Biochemist: This site on the DUF2200 domain-containing protein mixes greasy side chains with lysines, arginines and aspartates. How does a minibinder cover the grease without stranding the charges?

The target: MKKKDITQMAFRDLYPLYIQKVERKGHSQSEVNQIIYWLTGYNDQLLSEQIETGATLANFFQNAPHINENTALIKGSIFGIHVENIQDPLVQEIRYLDKLIDELAHNKTMEQILRSEIS

The starting binder: MTILEQTEQDLRHHRRRKRRAERAFNRARRRGSSPGRIRRARSAFADEIDAVAQLAAYVRHLRRSAQ

Modelled complex:
Amino acid sequence: MKKKDITQMAFRDLYPLYIQKVERKGHSQSEVNQIIYWLTGYNDQLLSEQIETGATLANFFQNAPHINENTALIKGSIFGIHVENIQDPLVQEIRYLDKLIDELAHNKTMEQILRSEIS
Amino acid sequence: MTILEQTEQDLRHHRRRKRRAERAFNRARRRGSSPGRIRRARSAFADEIDAVAQLAAYVRHLRRSAQ
């Protein structure tokens, strides 16, 4: 019996929604992809493969070449949930992506979105 | 509360917010509010359009998985 949660949803069911969301605010698919690359270590080819094969969100994040260590710096809410408080690491990774896309839609700069250590 | 029930509640919440944001945007236009106020009202409405779309996709998935 399949687990009843969002982790079994196909990534390709969300990806167009992310693009529509940022494009409504004058941003681009290329910027969505840059966020994904930063978060997951995917590149253009590997990302396309996950979409074409219909990877679930669980597999999408589990197959990621490298989850960025600076995800620990992501704080704040999305859909009423504070992402830093999420205990399930997989659900947290999904919400990190949701949060970063939302920041782009609210016109944060890529420097603000793609967390780095303060020097 | 199950994740489906919580997500359905969130969807209902954002649907109400969407209706409210649409009315506020239409009101700002009717009153000839400043371009900045109209832009902010349109942006708030767009936010709710996108929240509803994403939550609806989650609900559709979760309902299918519950069968």

Structural biologist: Its 67 residues meet the site mainly through the second helix, where every swap we discuss sits. All structures and binding outcomes here are computed, not measured.

Biochemist: Suppose we change histidine 61 to phenylalanine and serine 65 to glutamine. What happens to binding?

Structural biologist: It is predicted to improve, and this mutant becomes the reference, the design we build on and compare against. Phe61 gives up histidine's hydrogen bonds to the target backbone but adds target Ile6 to its contacts with Gln8 and Met9. Gln65 rests against target Lys4, which serine hardly reaches. Closer packing may explain the gain, though neither swap can take sole credit.

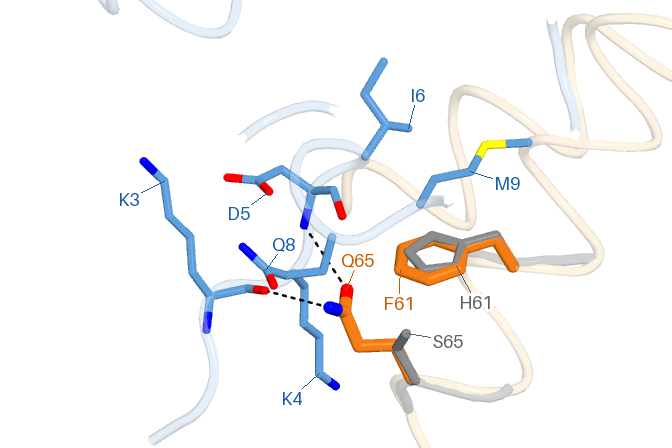
Histidine 61 to phenylalanine and serine 65 to glutamine near target Lys4, Ile6 and Met9, with old side chains gray, new ones orange and target residues blue. These views use one predicted model apiece and draw its polar contacts as dashes; only those that persist from model to model count as bonds in the text.

Biochemist: Should I prioritize glutamine 65 to phenylalanine?

Structural biologist: No, predicted binding falls sharply. Glutamine lies against target Lys4, but this mutant has no reliable placement, so contacts cannot explain the drop.

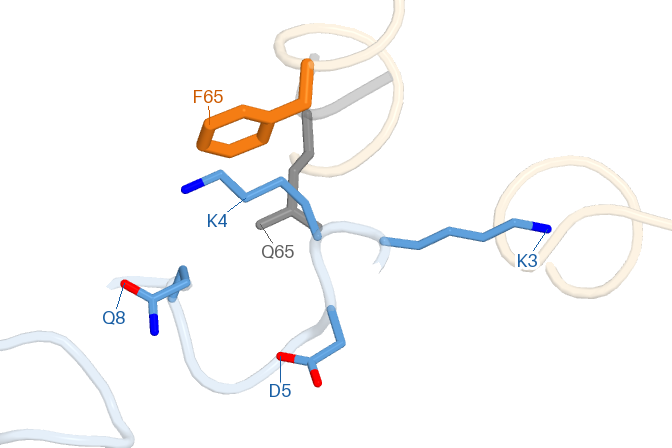
Glutamine 65 to phenylalanine near target Lys4 and Asp5.

Biochemist: What is your verdict on glutamine 54 to leucine?

Structural biologist: Unfavourable; modelled binding goes down. Leucine still touches target Phe79 but cannot hydrogen-bond to target Asp98. Binder Tyr58 also switches from that aspartate to target Arg95, perhaps leaving the carboxylate short of partners.

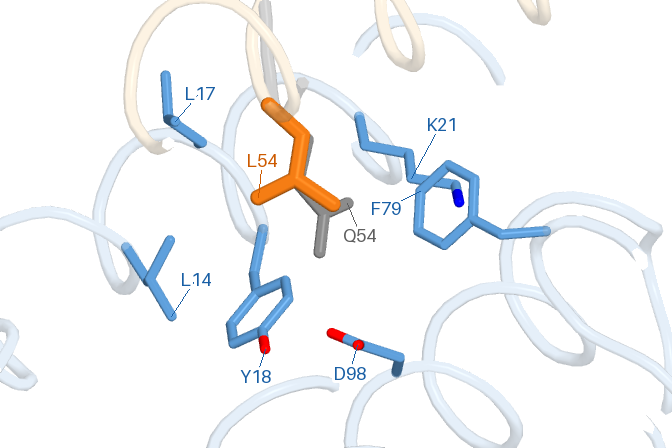
Glutamine 54 to leucine near target Phe79 and Asp98.

Biochemist: What if we change aspartate 47 to glutamate?

Structural biologist: Expect much weaker binding. The longer acid meets target His106 but loses the salt bridge to target Lys25, which also loses its hydrogen bond from binder Ser43. The charge is unchanged, so reach seems to matter.

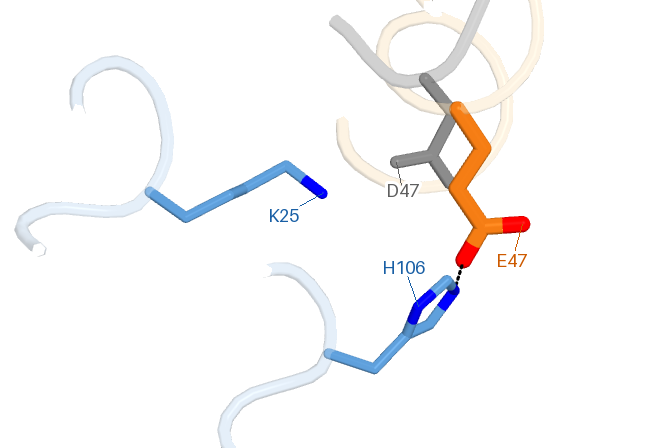
Aspartate 47 to glutamate near target Lys25 and His106.

Biochemist: Does glutamine 54 to tryptophan deserve priority?

Structural biologist: No, computed binding falls steeply. The bulky ring lies against target Met1 and Ile6, abandoning Phe79 and Asp98. New contacts elsewhere apparently cannot compensate, and as with leucine, glutamine's hydrogen bond is gone.

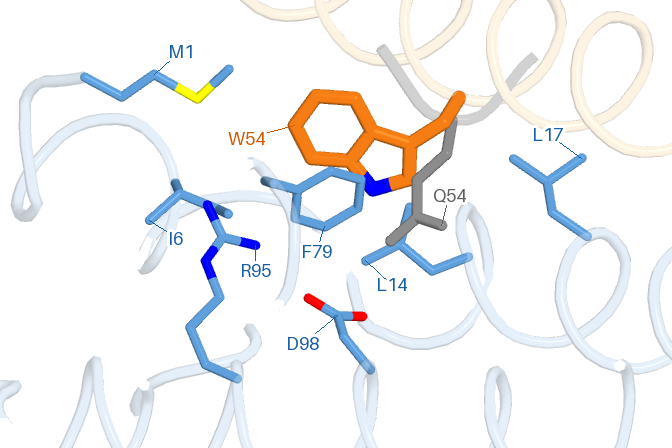
Glutamine 54 to tryptophan near target Met1, Ile6, Phe79 and Asp98.

Biochemist: How do you judge aspartate 50 to serine?

Structural biologist: Favourable; predicted binding rises, making this the reference. Serine stays against target Lys21 and replaces the salt bridge to target Arg24 with a hydrogen bond. Binder Ile49 now leans on that arginine, possibly because the smaller neighbour makes room.

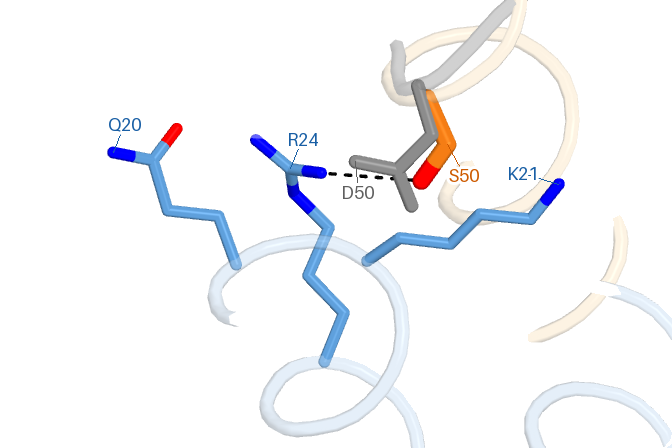
Aspartate 50 to serine near target Lys21 and Arg24.

Biochemist: Suppose we combine tyrosine 58 to histidine with phenylalanine 61 to methionine?

Structural biologist: Binding is predicted to weaken greatly. Both original rings cover target Ile6 and Met9. That cover may suffer, but the mutant's position is uncertain, and neither swap can be singled out.

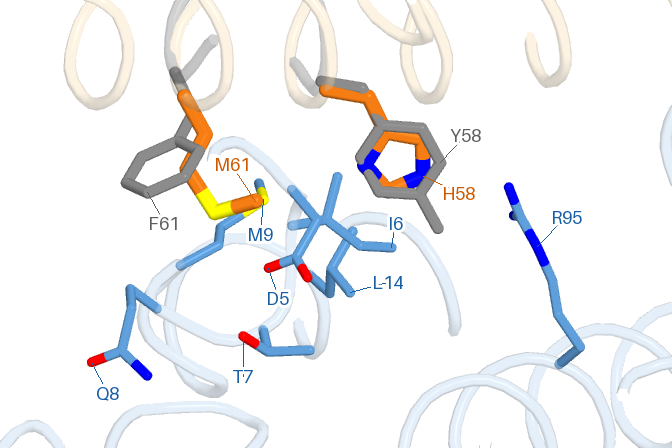
Tyrosine 58 to histidine and phenylalanine 61 to methionine, overlaid on the reference pose near target Ile6 and Met9.

Biochemist: Should I put alanine 57 to methionine high on my list?

Structural biologist: No particular reason; computed binding is about the same, so alanine stays. Methionine reaches target Met9, Asp13, Leu14 and Leu17, where alanine has little contact. However, binder Tyr58 loses target Leu14, so the packing may partly be redistributed.

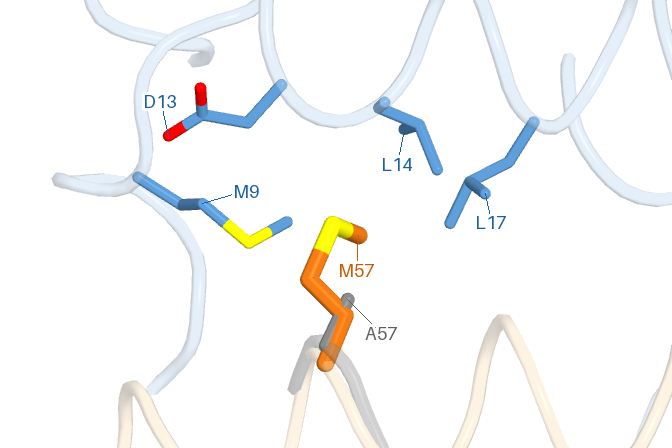
Alanine 57 to methionine near target Met9, Asp13, Leu14 and Leu17.

Biochemist: Your verdict on phenylalanine 61 to glutamine?

Structural biologist: Neutral; modelled binding is flat, and we keep phenylalanine. Glutamine holds target Met9 but lets go of Ile6 and Gln8, while binder Gln54 gains target Leu14. An aromatic ring seems dispensable here.

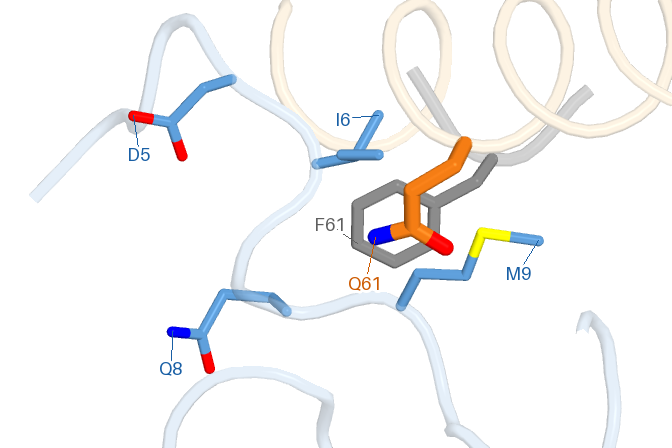
Phenylalanine 61 to glutamine near target Ile6, Gln8 and Met9.

Biochemist: What happens with alanine 46 to valine plus phenylalanine 61 to tryptophan?

Structural biologist: Binding is expected to weaken. Valine adds target Lys25 to its Arg24 contact, and tryptophan adds target Asp5. The extra contacts explain neither the loss nor which swap causes it.

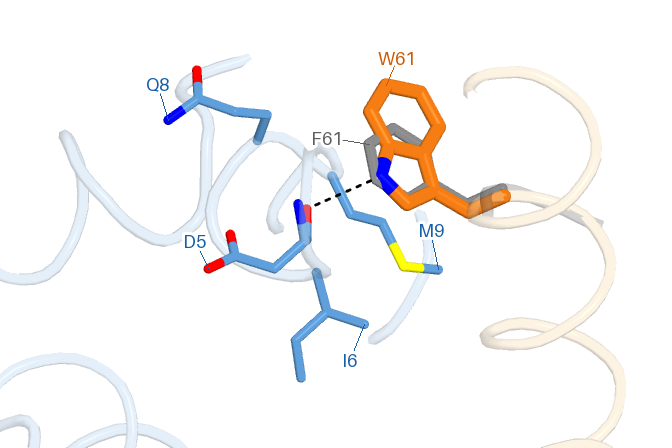
Phenylalanine 61 to tryptophan near target Asp5, Ile6, Gln8 and Met9.

Biochemist: Should I prioritize leucine 62 to arginine?

Structural biologist: No, predicted binding falls. Leucine sits against target Asp5 and Ile6, whereas arginine only grazes them and forms no salt bridge. Binder Phe61 also loses target Ile6, suggesting a looser fit along this loop.

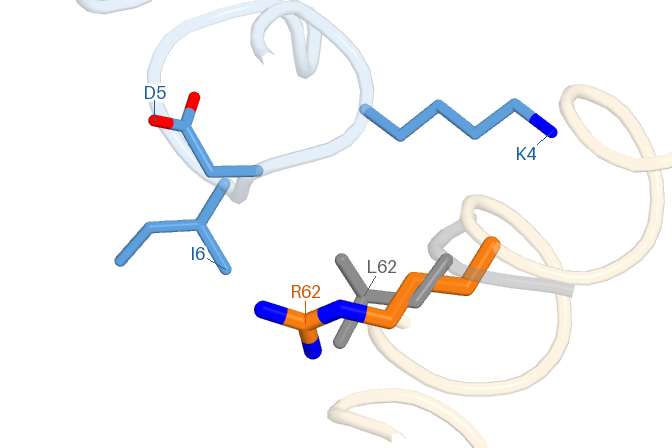
Leucine 62 to arginine near target Lys4, Asp5 and Ile6.

Biochemist: How do you rate glutamine 54 to serine with phenylalanine 61 to lysine?

Structural biologist: Strongly unfavourable in the predictions, with no trustworthy bound arrangement. Serine may be too short for target Asp98, and lysine may suit the greasy target Ile6 and Met9 poorly, but both are conjectures.

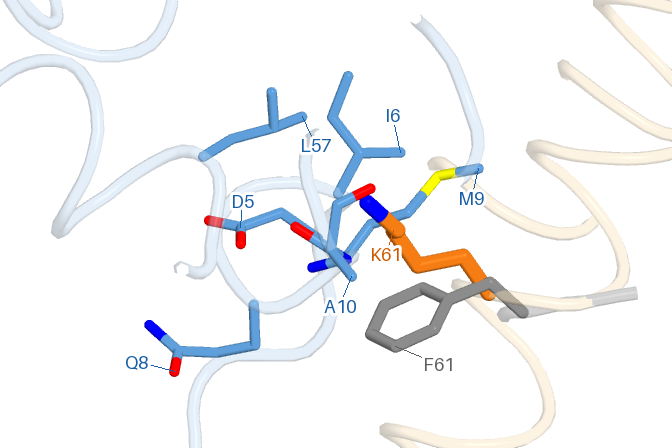
Phenylalanine 61 to lysine, overlaid on the reference pose near target Ile6, Gln8 and Met9.

Biochemist: Suppose we change leucine 62 to tyrosine?

Structural biologist: Expect little change in binding; leucine stays. Tyrosine loses target Ile6 but, unlike arginine, remains against target Asp5, which may be enough.

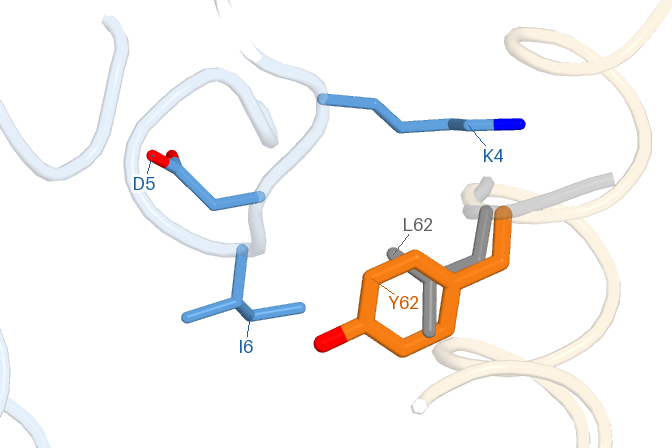
Leucine 62 to tyrosine near target Asp5 and Ile6.

Biochemist: Is isoleucine 49 to tryptophan with serine 50 to tryptophan worth prioritizing?

Structural biologist: No, computed binding drops heavily, and no dependable complex emerges. The original pair fits around target Lys21 and Arg24, where two large rings might simply be crowded.

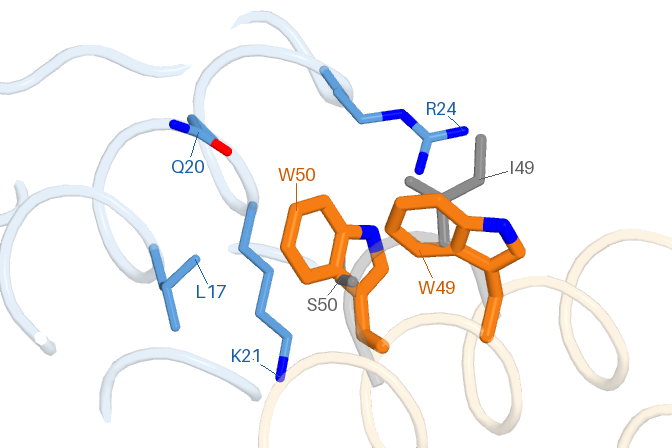
Isoleucine 49 to tryptophan and serine 50 to tryptophan near target Lys21 and Arg24.

Biochemist: What verdict does tyrosine 58 to glutamate get?

Structural biologist: Favourable; predicted binding goes up, and this becomes the reference. Glutamate keeps contact with target Ile6 and Met9 and forms a salt bridge with target Arg95, while binder Gln54 takes over target Leu14. Tyrosine's hydrogen bond to target Asp98 gives way to neighbouring negative charges, a cost the new bridge plausibly outweighs.

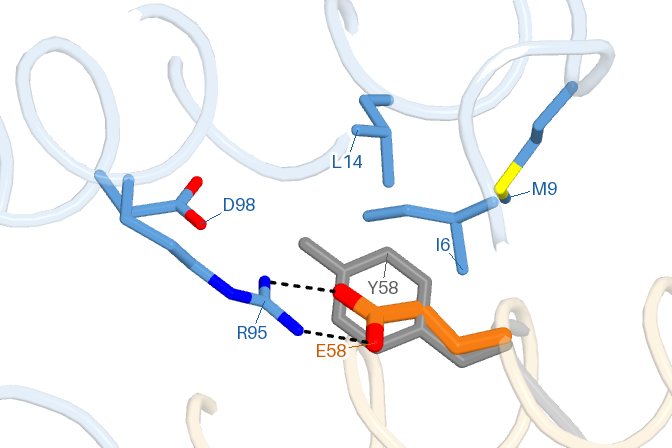
Tyrosine 58 to glutamate near target Ile6, Met9, Arg95 and Asp98.

Biochemist: What would alanine 51 to glutamate do?

Structural biologist: Little to modelled binding, so alanine remains. Glutamate makes fuller contact with target Phe79 but approaches the like-charged target Asp102, and the effects may cancel.

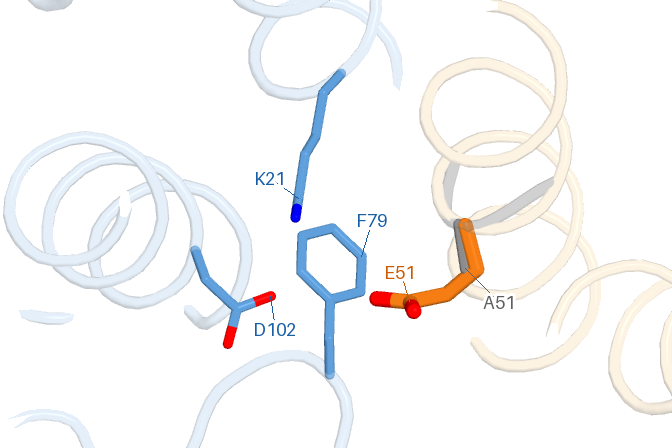
Alanine 51 to glutamate near target Phe79 and Asp102.

Biochemist: Should I prioritize alanine 57 to tryptophan with glutamine 65 to threonine?

Structural biologist: No, binding is predicted to fall. Tryptophan covers the same patch as methionine, but threonine scarcely reaches target Lys4 and lacks glutamine's hydrogen bond to the backbone of target Asp5. Binder Phe61 and Leu62 also lose target Ile6. Either swap could be loosening the hold on this loop.

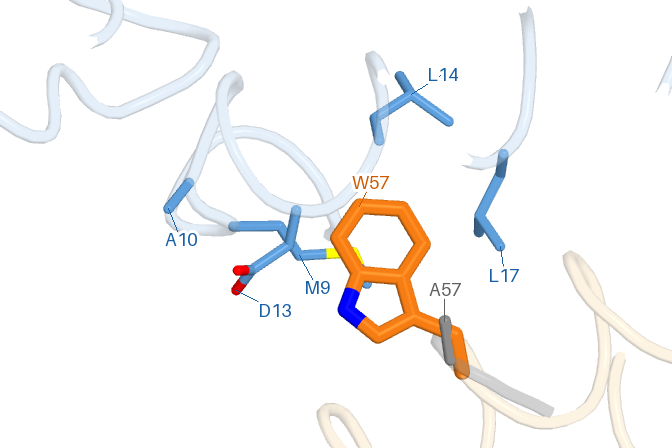
Alanine 57 to tryptophan near target Met9, Asp13, Leu14 and Leu17.

Biochemist: Which design comes out best overall?

Structural biologist: The one carrying Ser50, Glu58, Phe61 and Gln65. It is predicted to bind far better than the start, with a confidently modelled interface.

Its sequence: MTILEQTEQDLRHHRRRKRRAERAFNRARRRGSSPGRIRRARSAFADEISAVAQLAAEVRFLRRQAQ

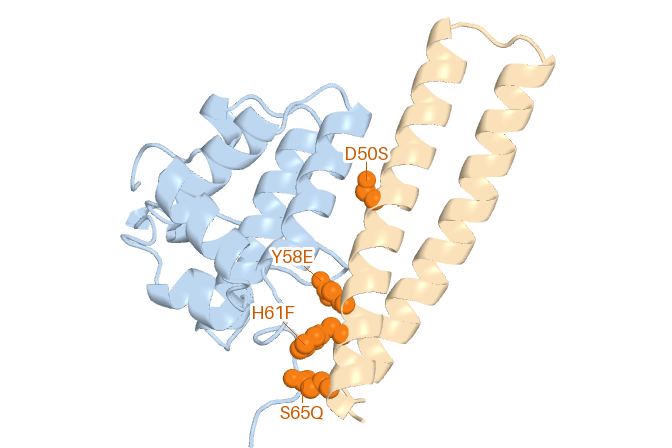
The final complex, with the target pale blue, the binder pale orange and side chains that differ from the start as orange spheres.

Biochemist: So what does this target want from a binder?

Structural biologist: The predictions favor precisely placed polar groups: a short acid at binder position 47 for target Lys25, a small hydrogen-bonding residue at 50 for Arg24, glutamine at 54 for Asp98 and Phe79, and glutamate at 58 for Arg95. Along the target loop from Lys4 to Met9, they favor phenylalanine or glutamine at binder position 61, leucine or tyrosine at 62, and glutamine at 65.

Extra contact at binder positions 51 or 57 brings no predicted gain. The swaps to avoid are a longer acid at 47, hydrophobic replacements at 54, arginine at 62, phenylalanine at 65 and paired tryptophans at 49 and 50.